Designing a minibinder against an SMI1/KNR4 family protein

A tryptophan, its broad indole ring projecting from a helix, is the landmark of the site studied here. The target is an SMI1/KNR4 family protein from Gammaproteobacteria, possibly a single domain of it, and the binder is a 64-residue minibinder.

Target sequence: MNFEEFSKLIAEKKRSNPIWFQLEGDAPSSKEEIYQLEANIDAQLPDEYRQFVTKFGSGYFAFSAVYSPNPDSNFPLEKTNFNNQGIRKNYIIFSENGSGDHYGFQVSEKKCSSGVFFWDHELEEWHRTEYSNLFAFLASTALNNNE

Starting binder: MKKSITDRADNILKILQKIVTSKDEPTESEIEFLMEILQRLAKQSGGGESPEVFALFKALMALQ

Here is the predicted structure of the unmutated complex.
């Protein structure tokens, strides 16, 4: 899913389900905040992550959450990854579910790929998901009533 | 020192309380969303035994 398709989906969901957007998230991030975050975690985040946090902000997002460049966030990306070094190793954690599991981007040569991986806290393993990028992930997990 | 899942729970509870108190007659769809978020929060906090979580469940049920 590309940014234009994702932006249209958000507009549609805001019209049909406005309450989904009533949880207050973090303000949109500046390019400078993103660059500082990437320097601190020693990795480049996917373009879709940069586009999302620049346009829509971070933190709470409908049924999900997107970890934030803001260190004072309820969902700080840097601090969360620092506190979970045992599971992140070759991944950057960017979201979670309500069951103690995480979602991440795989890192190779200090660069995140766009594909989404899932950390199952019971199996203690990373697995590739069907989500090709952040937008596909959020379209399915945040902008849909998951069953 | 790790912030507990309880700190995150407290923050979202404040947001939910503000939403609930600002609406006179929330729709069934709105209540369903708030209930879902609250249920996920209760799972994260280890079973929803928090008095604040329980009080908010009761408030949402009273609006139905």
């Amino acid at each position: 899913m590309n940014f234009e398709e994702f932006s249209k989906l958000i507009a549609e969901k805001k019209r049909s389900n406005p309450i989904w957007f009533q949880l207050e998230g973090d303000a949109p991030s500046s390019k400078e905040e993103i660059y500082q975050l990437e320097a601190n975690i020693d990795a480049q985040l996917p373009d879709e992550y940069r586009q999302f946090v620049t346009k829509f902000g971070s933190g709470y997002f409908a049924f999900s959450a997107v970890y934030s460049p803001n260190p004072d966030s309820n969902f700080p990306l840097e601090k969360t990854n620092f506190n979970n070094q045992g599971i992140r190793k070759n991944y950057i954690i960017f979201s979670e579910n309500g069951s103690g599991d995480h979602y991440g981007f795989q890192v190779s040569e200090k660069k995140c790929s766009s594909g989404v991986f899932f950390w199952d806290h019971e199996l203690e393993e990373w697995h590739r998901t069907e989500y090709s990028n952040l937008f596909a992930f959020l379209a399915s997990t945040a902008l849909n009533n998951n069953e | 020192m790790k912030k507990s899942i309880t700190d995150r729970a407290d923050n979202i509870l404040k947001i939910l309380q503000k939403i609930v108190t600002s609406k006179d007659e929330p729709t069934e769809s709105e209540i369903e969303f708030l209930m879902e978020i609250l249920q996920r929060l209760a799972k994260q906090s280890g079973g929803g035994e928090s008095p604040e979580v329980f009080a908010l469940f009761k408030a949402l049920m009273a609006l139905q």

Every structure and binding effect described here is predicted by computation, not measured. Each candidate is made from the best design so far, called the reference, and its edits are carried forward only if it ranks higher. The first reference is the starting binder, which cannot be placed on the target with confidence.

1. Briefly, what does P26L+I37H do to predicted binding? Binder Pro26 sits in a loop and Ile37 in helix 2, and neither has contacts that can be assigned yet. Result: It improves it, and this candidate becomes the reference. His37 rests against target Leu23 and Phe63 and hydrogen-bonds to the backbone of target Ala62, while Leu26 makes no lasting contact. Histidine offers both a flat face and polar nitrogens, which plausibly suits this spot, but the two edits share the credit.

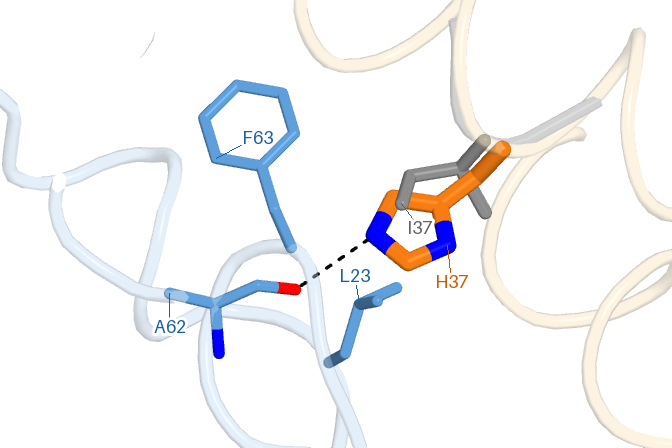
Close-up of I37H, with the old side chain gray, the new one orange, and target Leu23, Ala62 and Phe63 blue. Throughout, dashed lines are the polar contacts of just the one model drawn; some don't hold up in repeat predictions, and the text doesn't count them.

2. Does H37M leave predicted binding unchanged? It replaces the histidine that meets target Leu23, Phe63 and the Ala62 backbone. Result: Yes, about unchanged, so the reference keeps His37. Methionine loses the hydrogen bond but still covers target Leu23 and Phe63, and binder Ile19 gains contact with target Gln22. Packing by a flexible side chain can apparently make up for that bond.

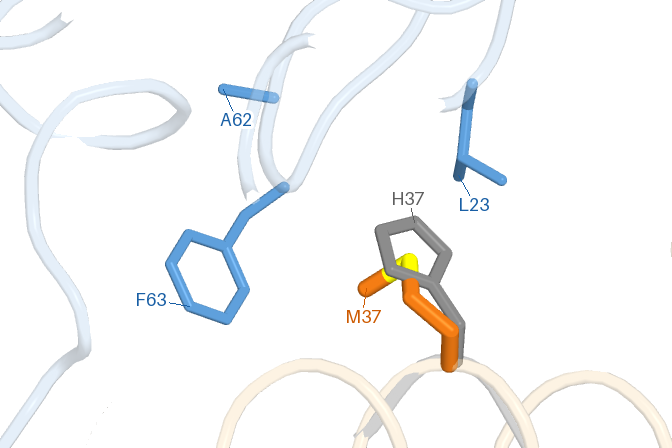
H37M beside target Leu23, Ala62 and Phe63.

3. Might M1L weaken the binder's predicted hold? Met1, in the loop at the binder's N-terminus, has no stable contact with the target. Result: No, the modelled hold becomes firmer, and Leu1 joins the reference. Leucine makes no stable contact either, so the interface does not explain the gain.

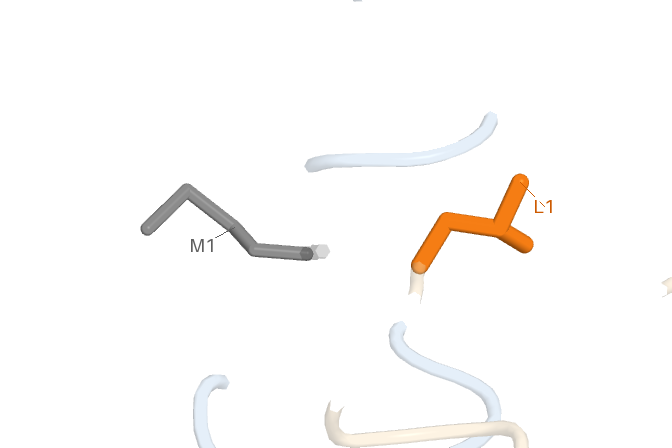
M1L, with the old binder laid onto the new pose and no target residue near enough to draw.

4. How should F33M+R40I rank against the reference? In binder helix 2, Phe33 nestles among target Ile19, Trp20, Leu23, Ala62 and Phe63, while Arg40 touches target Gly98 and hydrogen-bonds to the Phe63 backbone. Result: Far below it in predicted binding, with no reliable placement. An aromatic ring and a hydrogen-bond donor disappear together, and either loss could be responsible.

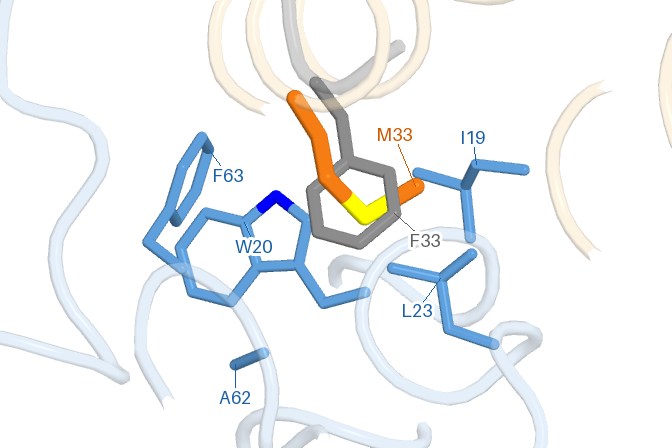
F33M laid onto the earlier pose, with target Ile19, Trp20, Leu23, Ala62 and Phe63.

5. After F33W alone, how well is the binder expected to bind? The edit enlarges the ring lying in the hydrophobic patch around target Trp20 and Phe63. Result: Probably far less well than before, and no dependable pose emerges. Tryptophan is still aromatic and largely nonpolar, so size or shape is the likely problem.

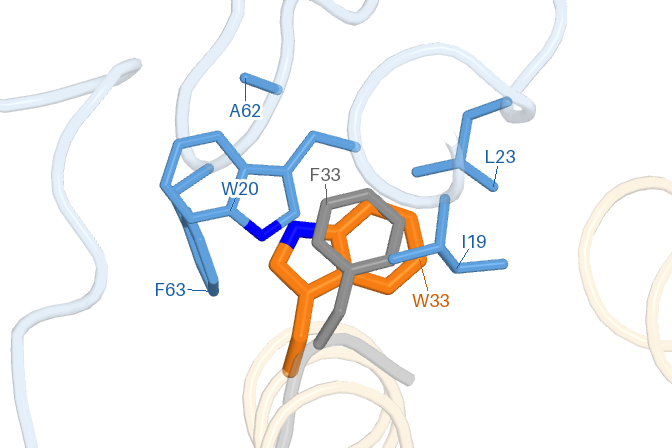
F33W laid onto the earlier pose, among target Ile19, Trp20, Leu23, Ala62 and Phe63.

6. In short, what does N11L+E30V do to predicted binding? Binder Asn11, in helix 1, contacts target Leu23 and Glu24 and hydrogen-bonds to the latter's backbone; binder Glu30, in helix 2, leans on target Ile19. Result: It impairs it greatly, leaving the binder's position uncertain. Leucine cannot make asparagine's hydrogen bond, and valine is short and a poorer helix former, so both edits are suspects.

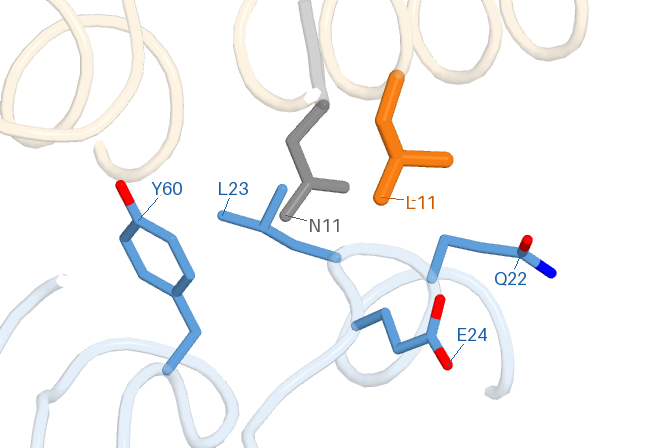
N11L near target Gln22, Leu23, Glu24 and Tyr60.

7. Does E32K+F33L leave binding as it is? Binder Glu32, in helix 2, only grazes target Phe63, Asn145 and Asn146, whereas its neighbour Phe33 occupies the hydrophobic patch. Result: No, predicted binding falls sharply, and no convincing pose remains. Leucine may be unable to match a flat ring's packing, although the charge reversal next door could also matter.

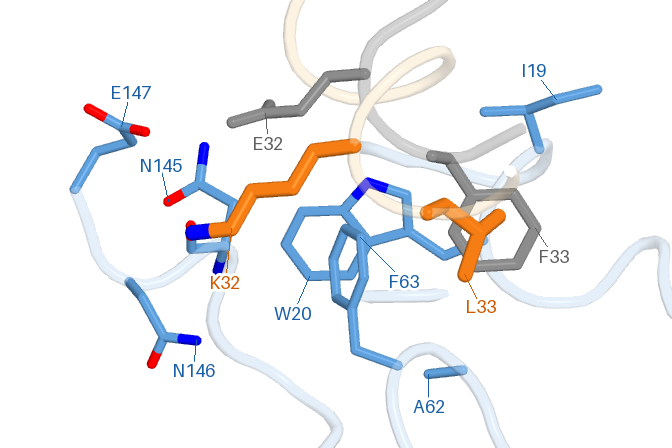
E32K+F33L with target residues including Trp20, Phe63, Asn145 and Asn146.

8. Would E30V+F33Y loosen the binder's grip? Both old side chains touch target Ile19, and binder Phe33 also covers the rest of the patch around target Trp20. Result: Yes, the predicted grip is much weaker, and the binder cannot be placed reliably. Tyrosine's hydroxyl may be costly to bury, but its effect cannot be separated from valine's.

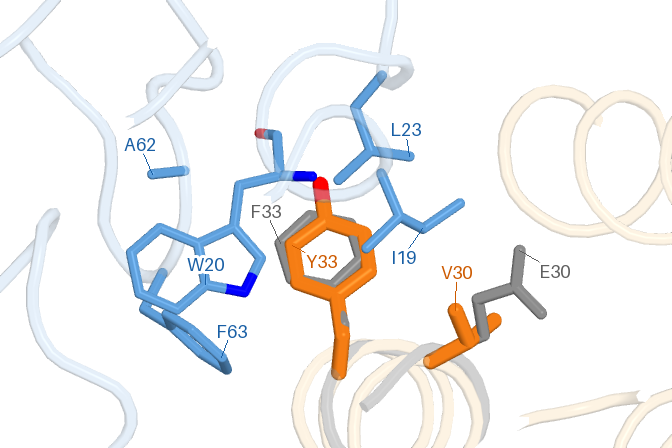
E30V+F33Y laid onto the earlier pose, with target Ile19, Trp20, Leu23, Ala62 and Phe63.

9. Where should F33H+K43N rank against the reference? Binder Phe33 sits in the hydrophobic patch, while Lys43, further along helix 2, just brushes target Gly98 and Ser99. Result: Far below it in predicted binding, without a trustworthy pose. A smaller, more polar ring among nonpolar neighbours seems the likelier cause, though K43N is not cleared.

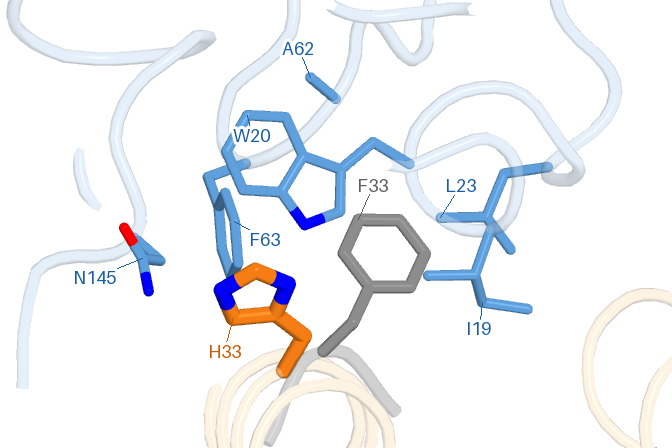
F33H laid onto the earlier pose, with target residues including Trp20, Leu23, Phe63 and Asn145.

10. After N11M+I12K, how well is the binder expected to bind? In its first helix, Asn11 touches target Leu23 and Glu24, bonding to the Glu24 backbone, and Ile12 lightly touches target Leu23. Result: Probably much less well, with no settled placement. Losing the hydrogen bond could hurt, as could putting a charge beside a leucine.

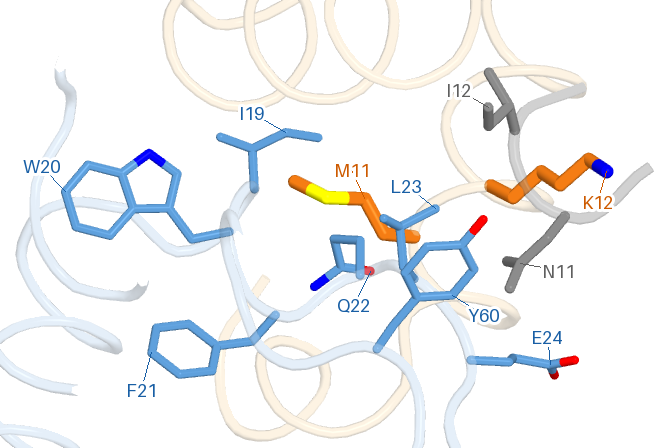
N11M+I12K laid onto the earlier pose, with target residues including Leu23, Glu24 and Tyr60.

11. Briefly, how does H37L affect predicted binding? In the current reference, binder His37 lies against target Leu23, Tyr60 and Phe63 and bonds to the Ala62 backbone. Result: It impairs it severely, and the pose becomes uncertain. Methionine also lacks that bond yet is tolerated in candidate 2, so branched leucine may simply fit poorly where a flat or flexible side chain can settle.

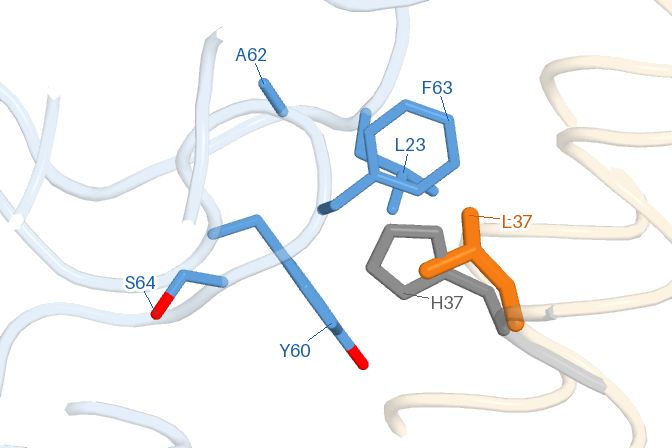
H37L beside target Leu23, Tyr60, Ala62, Phe63 and Ser64.

12. Is binding unchanged by E30W, which replaces the binder glutamate resting on target Ile19? Result: No, predicted binding drops steeply, and no reliable pose is found. A hydrophobic neighbour does not guarantee that a large ring is welcome. The indole may crowd the interface, or the lost charge may matter.

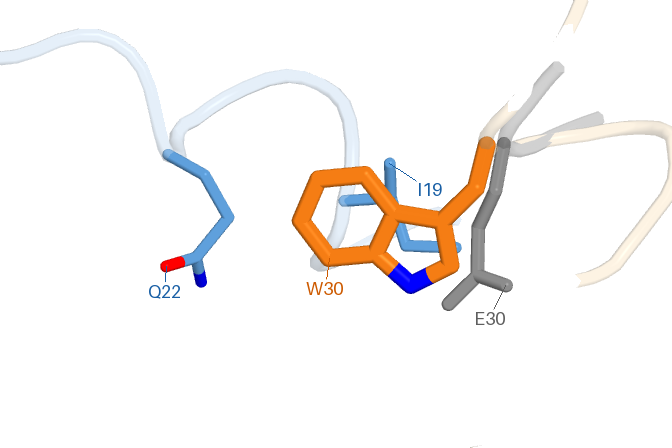
E30W beside target Ile19 and Gln22.

13. Does I12W+Q44T reduce the binder's hold? Binder Ile12 skims target Leu23, and Gln44, in helix 2, hydrogen-bonds to target Glu96. Result: Yes, the predicted hold is greatly reduced, with no clear docking position. Tryptophan may be too bulky and threonine too short to reach the glutamate, but this pair cannot tell those explanations apart.

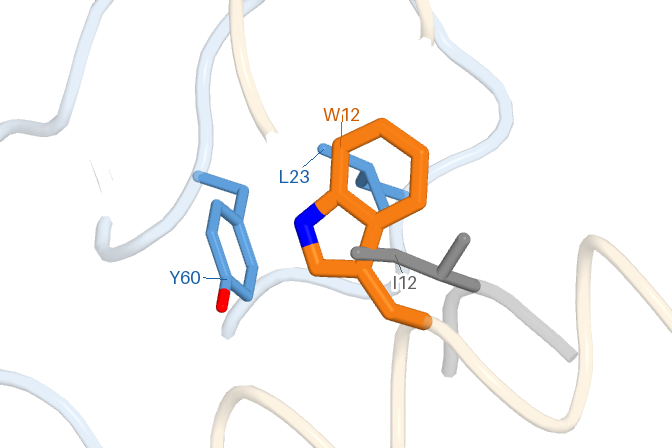
I12W beside target Leu23 and Tyr60.

14. How should F33Y+H37Q rank against the reference? Between them, binder Phe33 and His37 cover target Ile19, Trp20, Leu23, Tyr60, Ala62 and Phe63. Result: Below it in predicted binding. Tyr33 hydrogen-bonds to the backbones of target Trp20 and Ala62 but leaves Leu23, the only target residue Gln37 retains. Binder Asn11 loses its contacts, while binder Arg8 gains a salt bridge to target Glu96. The new polar bonds apparently do not repay what is lost.

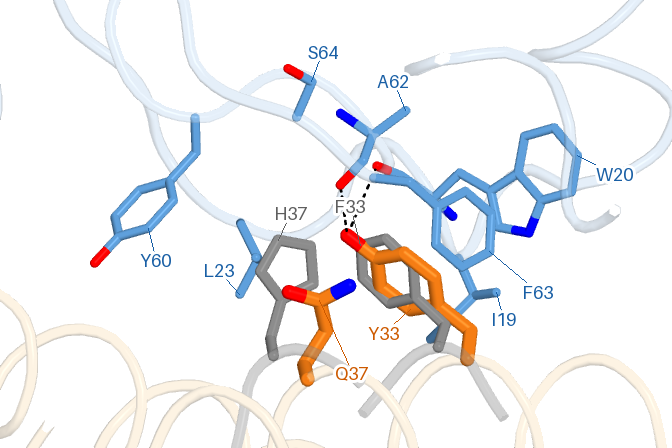
F33Y+H37Q among target residues including Trp20, Leu23, Tyr60, Ala62 and Phe63.

15. After I15Q+R40Q, how well is the binder expected to bind? Binder Ile15, in helix 1, lies against target Gln22 and Leu23; binder Arg40 touches target Gly98 and bonds to the Phe63 backbone. Result: Probably far better than before, and both edits enter the reference. Gln15 contacts target Leu23 and Glu24 and hydrogen-bonds to the Glu24 backbone, while Gln40 only grazes target Phe63. Binder Asn11 gives up that same backbone bond and its Leu23 contact. Binder Ile12 settles onto target Leu23 and Tyr60, and binder Arg8 trades Tyr60 for a salt bridge with target Glu96. Helix 1 seems better seated, though neither edit can be credited alone.

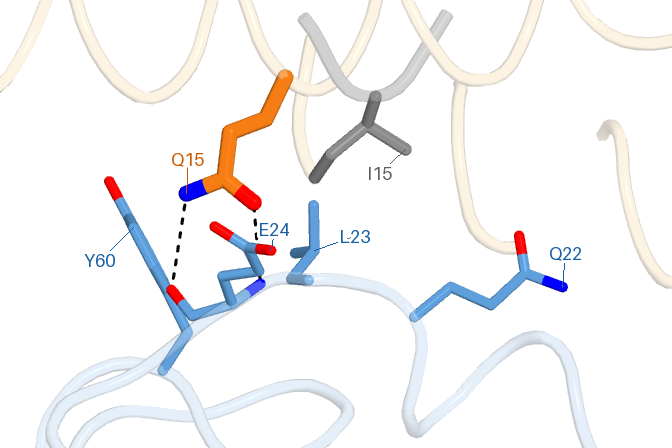
I15Q, with the old binder laid onto the new pose, near target Gln22, Leu23, Glu24 and Tyr60.

16. What does L1Q+F33V do to predicted binding? Binder Leu1 has no persistent contact, while Phe33 still fills the patch around target Trp20. Result: It impairs it greatly, and the binder lacks a credible pose. Valine is probably too small to replace the ring, although candidate 3 shows that position 1 can matter too.

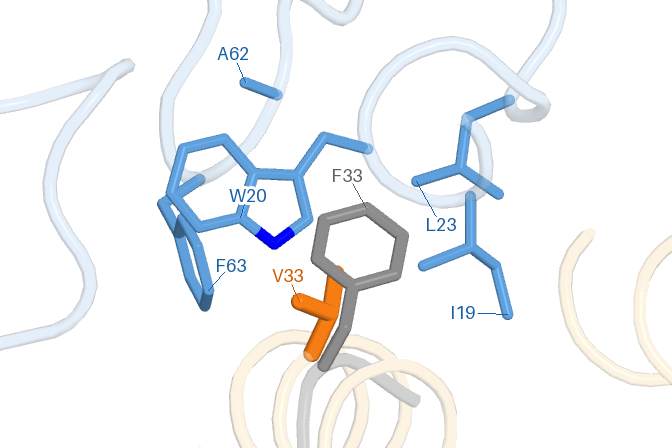
F33V laid onto the earlier pose, with target Ile19, Trp20, Leu23, Ala62 and Phe63.

17. Does S4Y+K43R leave binding unchanged? Binder Ser4, early in helix 1, has no regular partner, and binder Lys43 scarcely reaches target Gly98. Result: No, predicted binding goes up, and this becomes the reference. Tyr4 lies against target Pro76 and Lys79 and hydrogen-bonds to Asn83. Arg43 bonds to the backbone of target Gly98, and binder His37 picks up contact with target Tyr60. Both longer side chains plausibly help by extending the interface, in unknown shares.

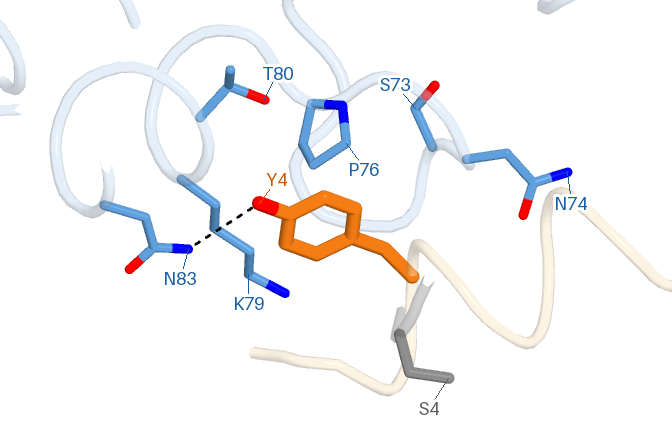
S4Y with target residues including Pro76, Lys79, Thr80 and Asn83.

18. Might I12V+E36Q weaken the hold? Binder Ile12 now contacts target Leu23 and Tyr60, and Glu36, in helix 2, rests on target Phe63. Result: Yes, the predicted hold is reduced. Val12 keeps Tyr60 but loses Leu23, while Gln36 still meets Phe63. Binder His37 also loses target Tyr60, and binder Arg43 its bond to Gly98. Trimming a carbon at position 12 may loosen the packing, though removing the charge at 36 could contribute.

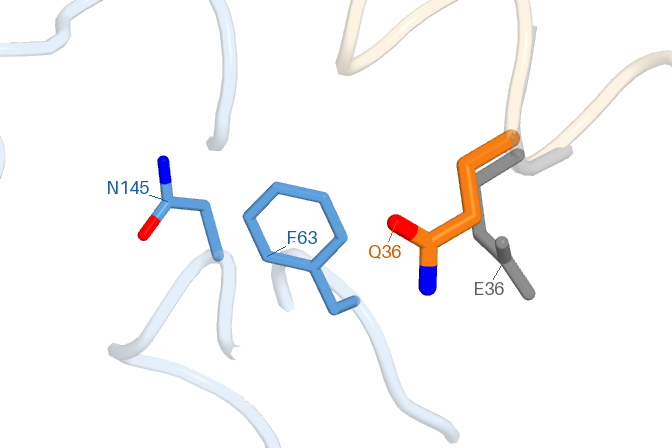
E36Q beside target Phe63 and Asn145.

19. Where should F33W+Q44T rank against the reference? Binder Phe33 occupies its usual patch, and binder Gln44 now only brushes target Glu96. Result: Far below it in predicted binding, although a pose is retained. Trp33 contacts target Ile19, Trp20, Leu23 and Phe63 and bonds to the Ala62 backbone. Thr44 makes no lasting contact, and binder His37 loses target Tyr60. Given candidate 5, the oversized ring is the likelier culprit.

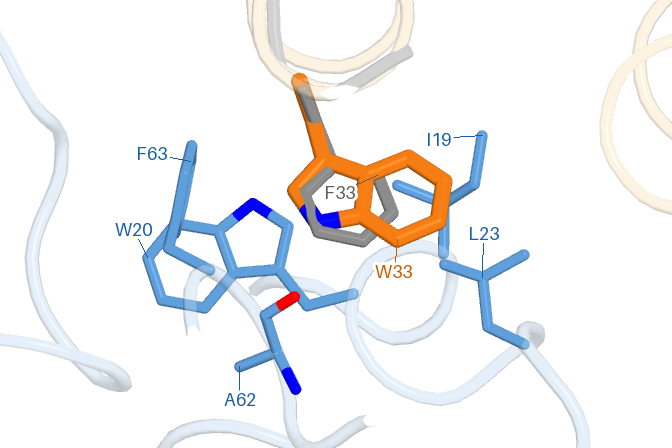
F33W among target Ile19, Trp20, Leu23, Ala62 and Phe63.

The best design overall is candidate 17, which carries M1L+S4Y+I15Q+P26L+I37H+R40Q+K43R. Its predicted binding is far better than the starting binder's, and its interface is modelled with confidence.

Final binder: LKKYITDRADNILKQLQKIVTSKDELTESEIEFLMEHLQQLARQSGGGESPEVFALFKALMALQ

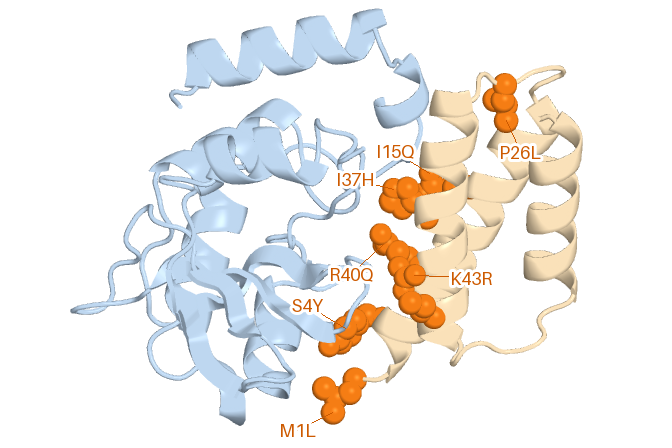
The whole final complex, with the target pale blue, the binder pale orange and the side chains that differ from the start as orange spheres.

The predictions favor a binder whose second helix fits closely over target Ile19, Trp20, Leu23, Ala62 and Phe63. They prefer phenylalanine at binder position 33: every candidate replacing it ranks lower, although only tryptophan is tried alone. At position 37 they favor histidine, which combines packing with a backbone hydrogen bond, and they tolerate methionine. Around this core, binder Glu30 and Leu34 meet target Ile19, binder Glu36 meets target Phe63, and binder Glu32 bonds to target Asn145.

Along helix 1, the favored design has Ile12 against target Leu23 and Tyr60, Gln15 bonded to the target Glu24 backbone, and Arg8 paired with target Glu96. At the edges it uses long side chains able to hydrogen-bond, with Tyr4 reaching target Asn83 and Arg43 reaching target Gly98. The evidence supports binder Gln15 with Gln40, and Tyr4 with Arg43, only as pairs.

The predictions argue most directly against tryptophan at binder positions 30 and 33 and leucine at 37, and less directly against changing Ile12. They favor preserving the close fit of the core, even over gaining hydrogen bonds there, and adding polar contacts around it.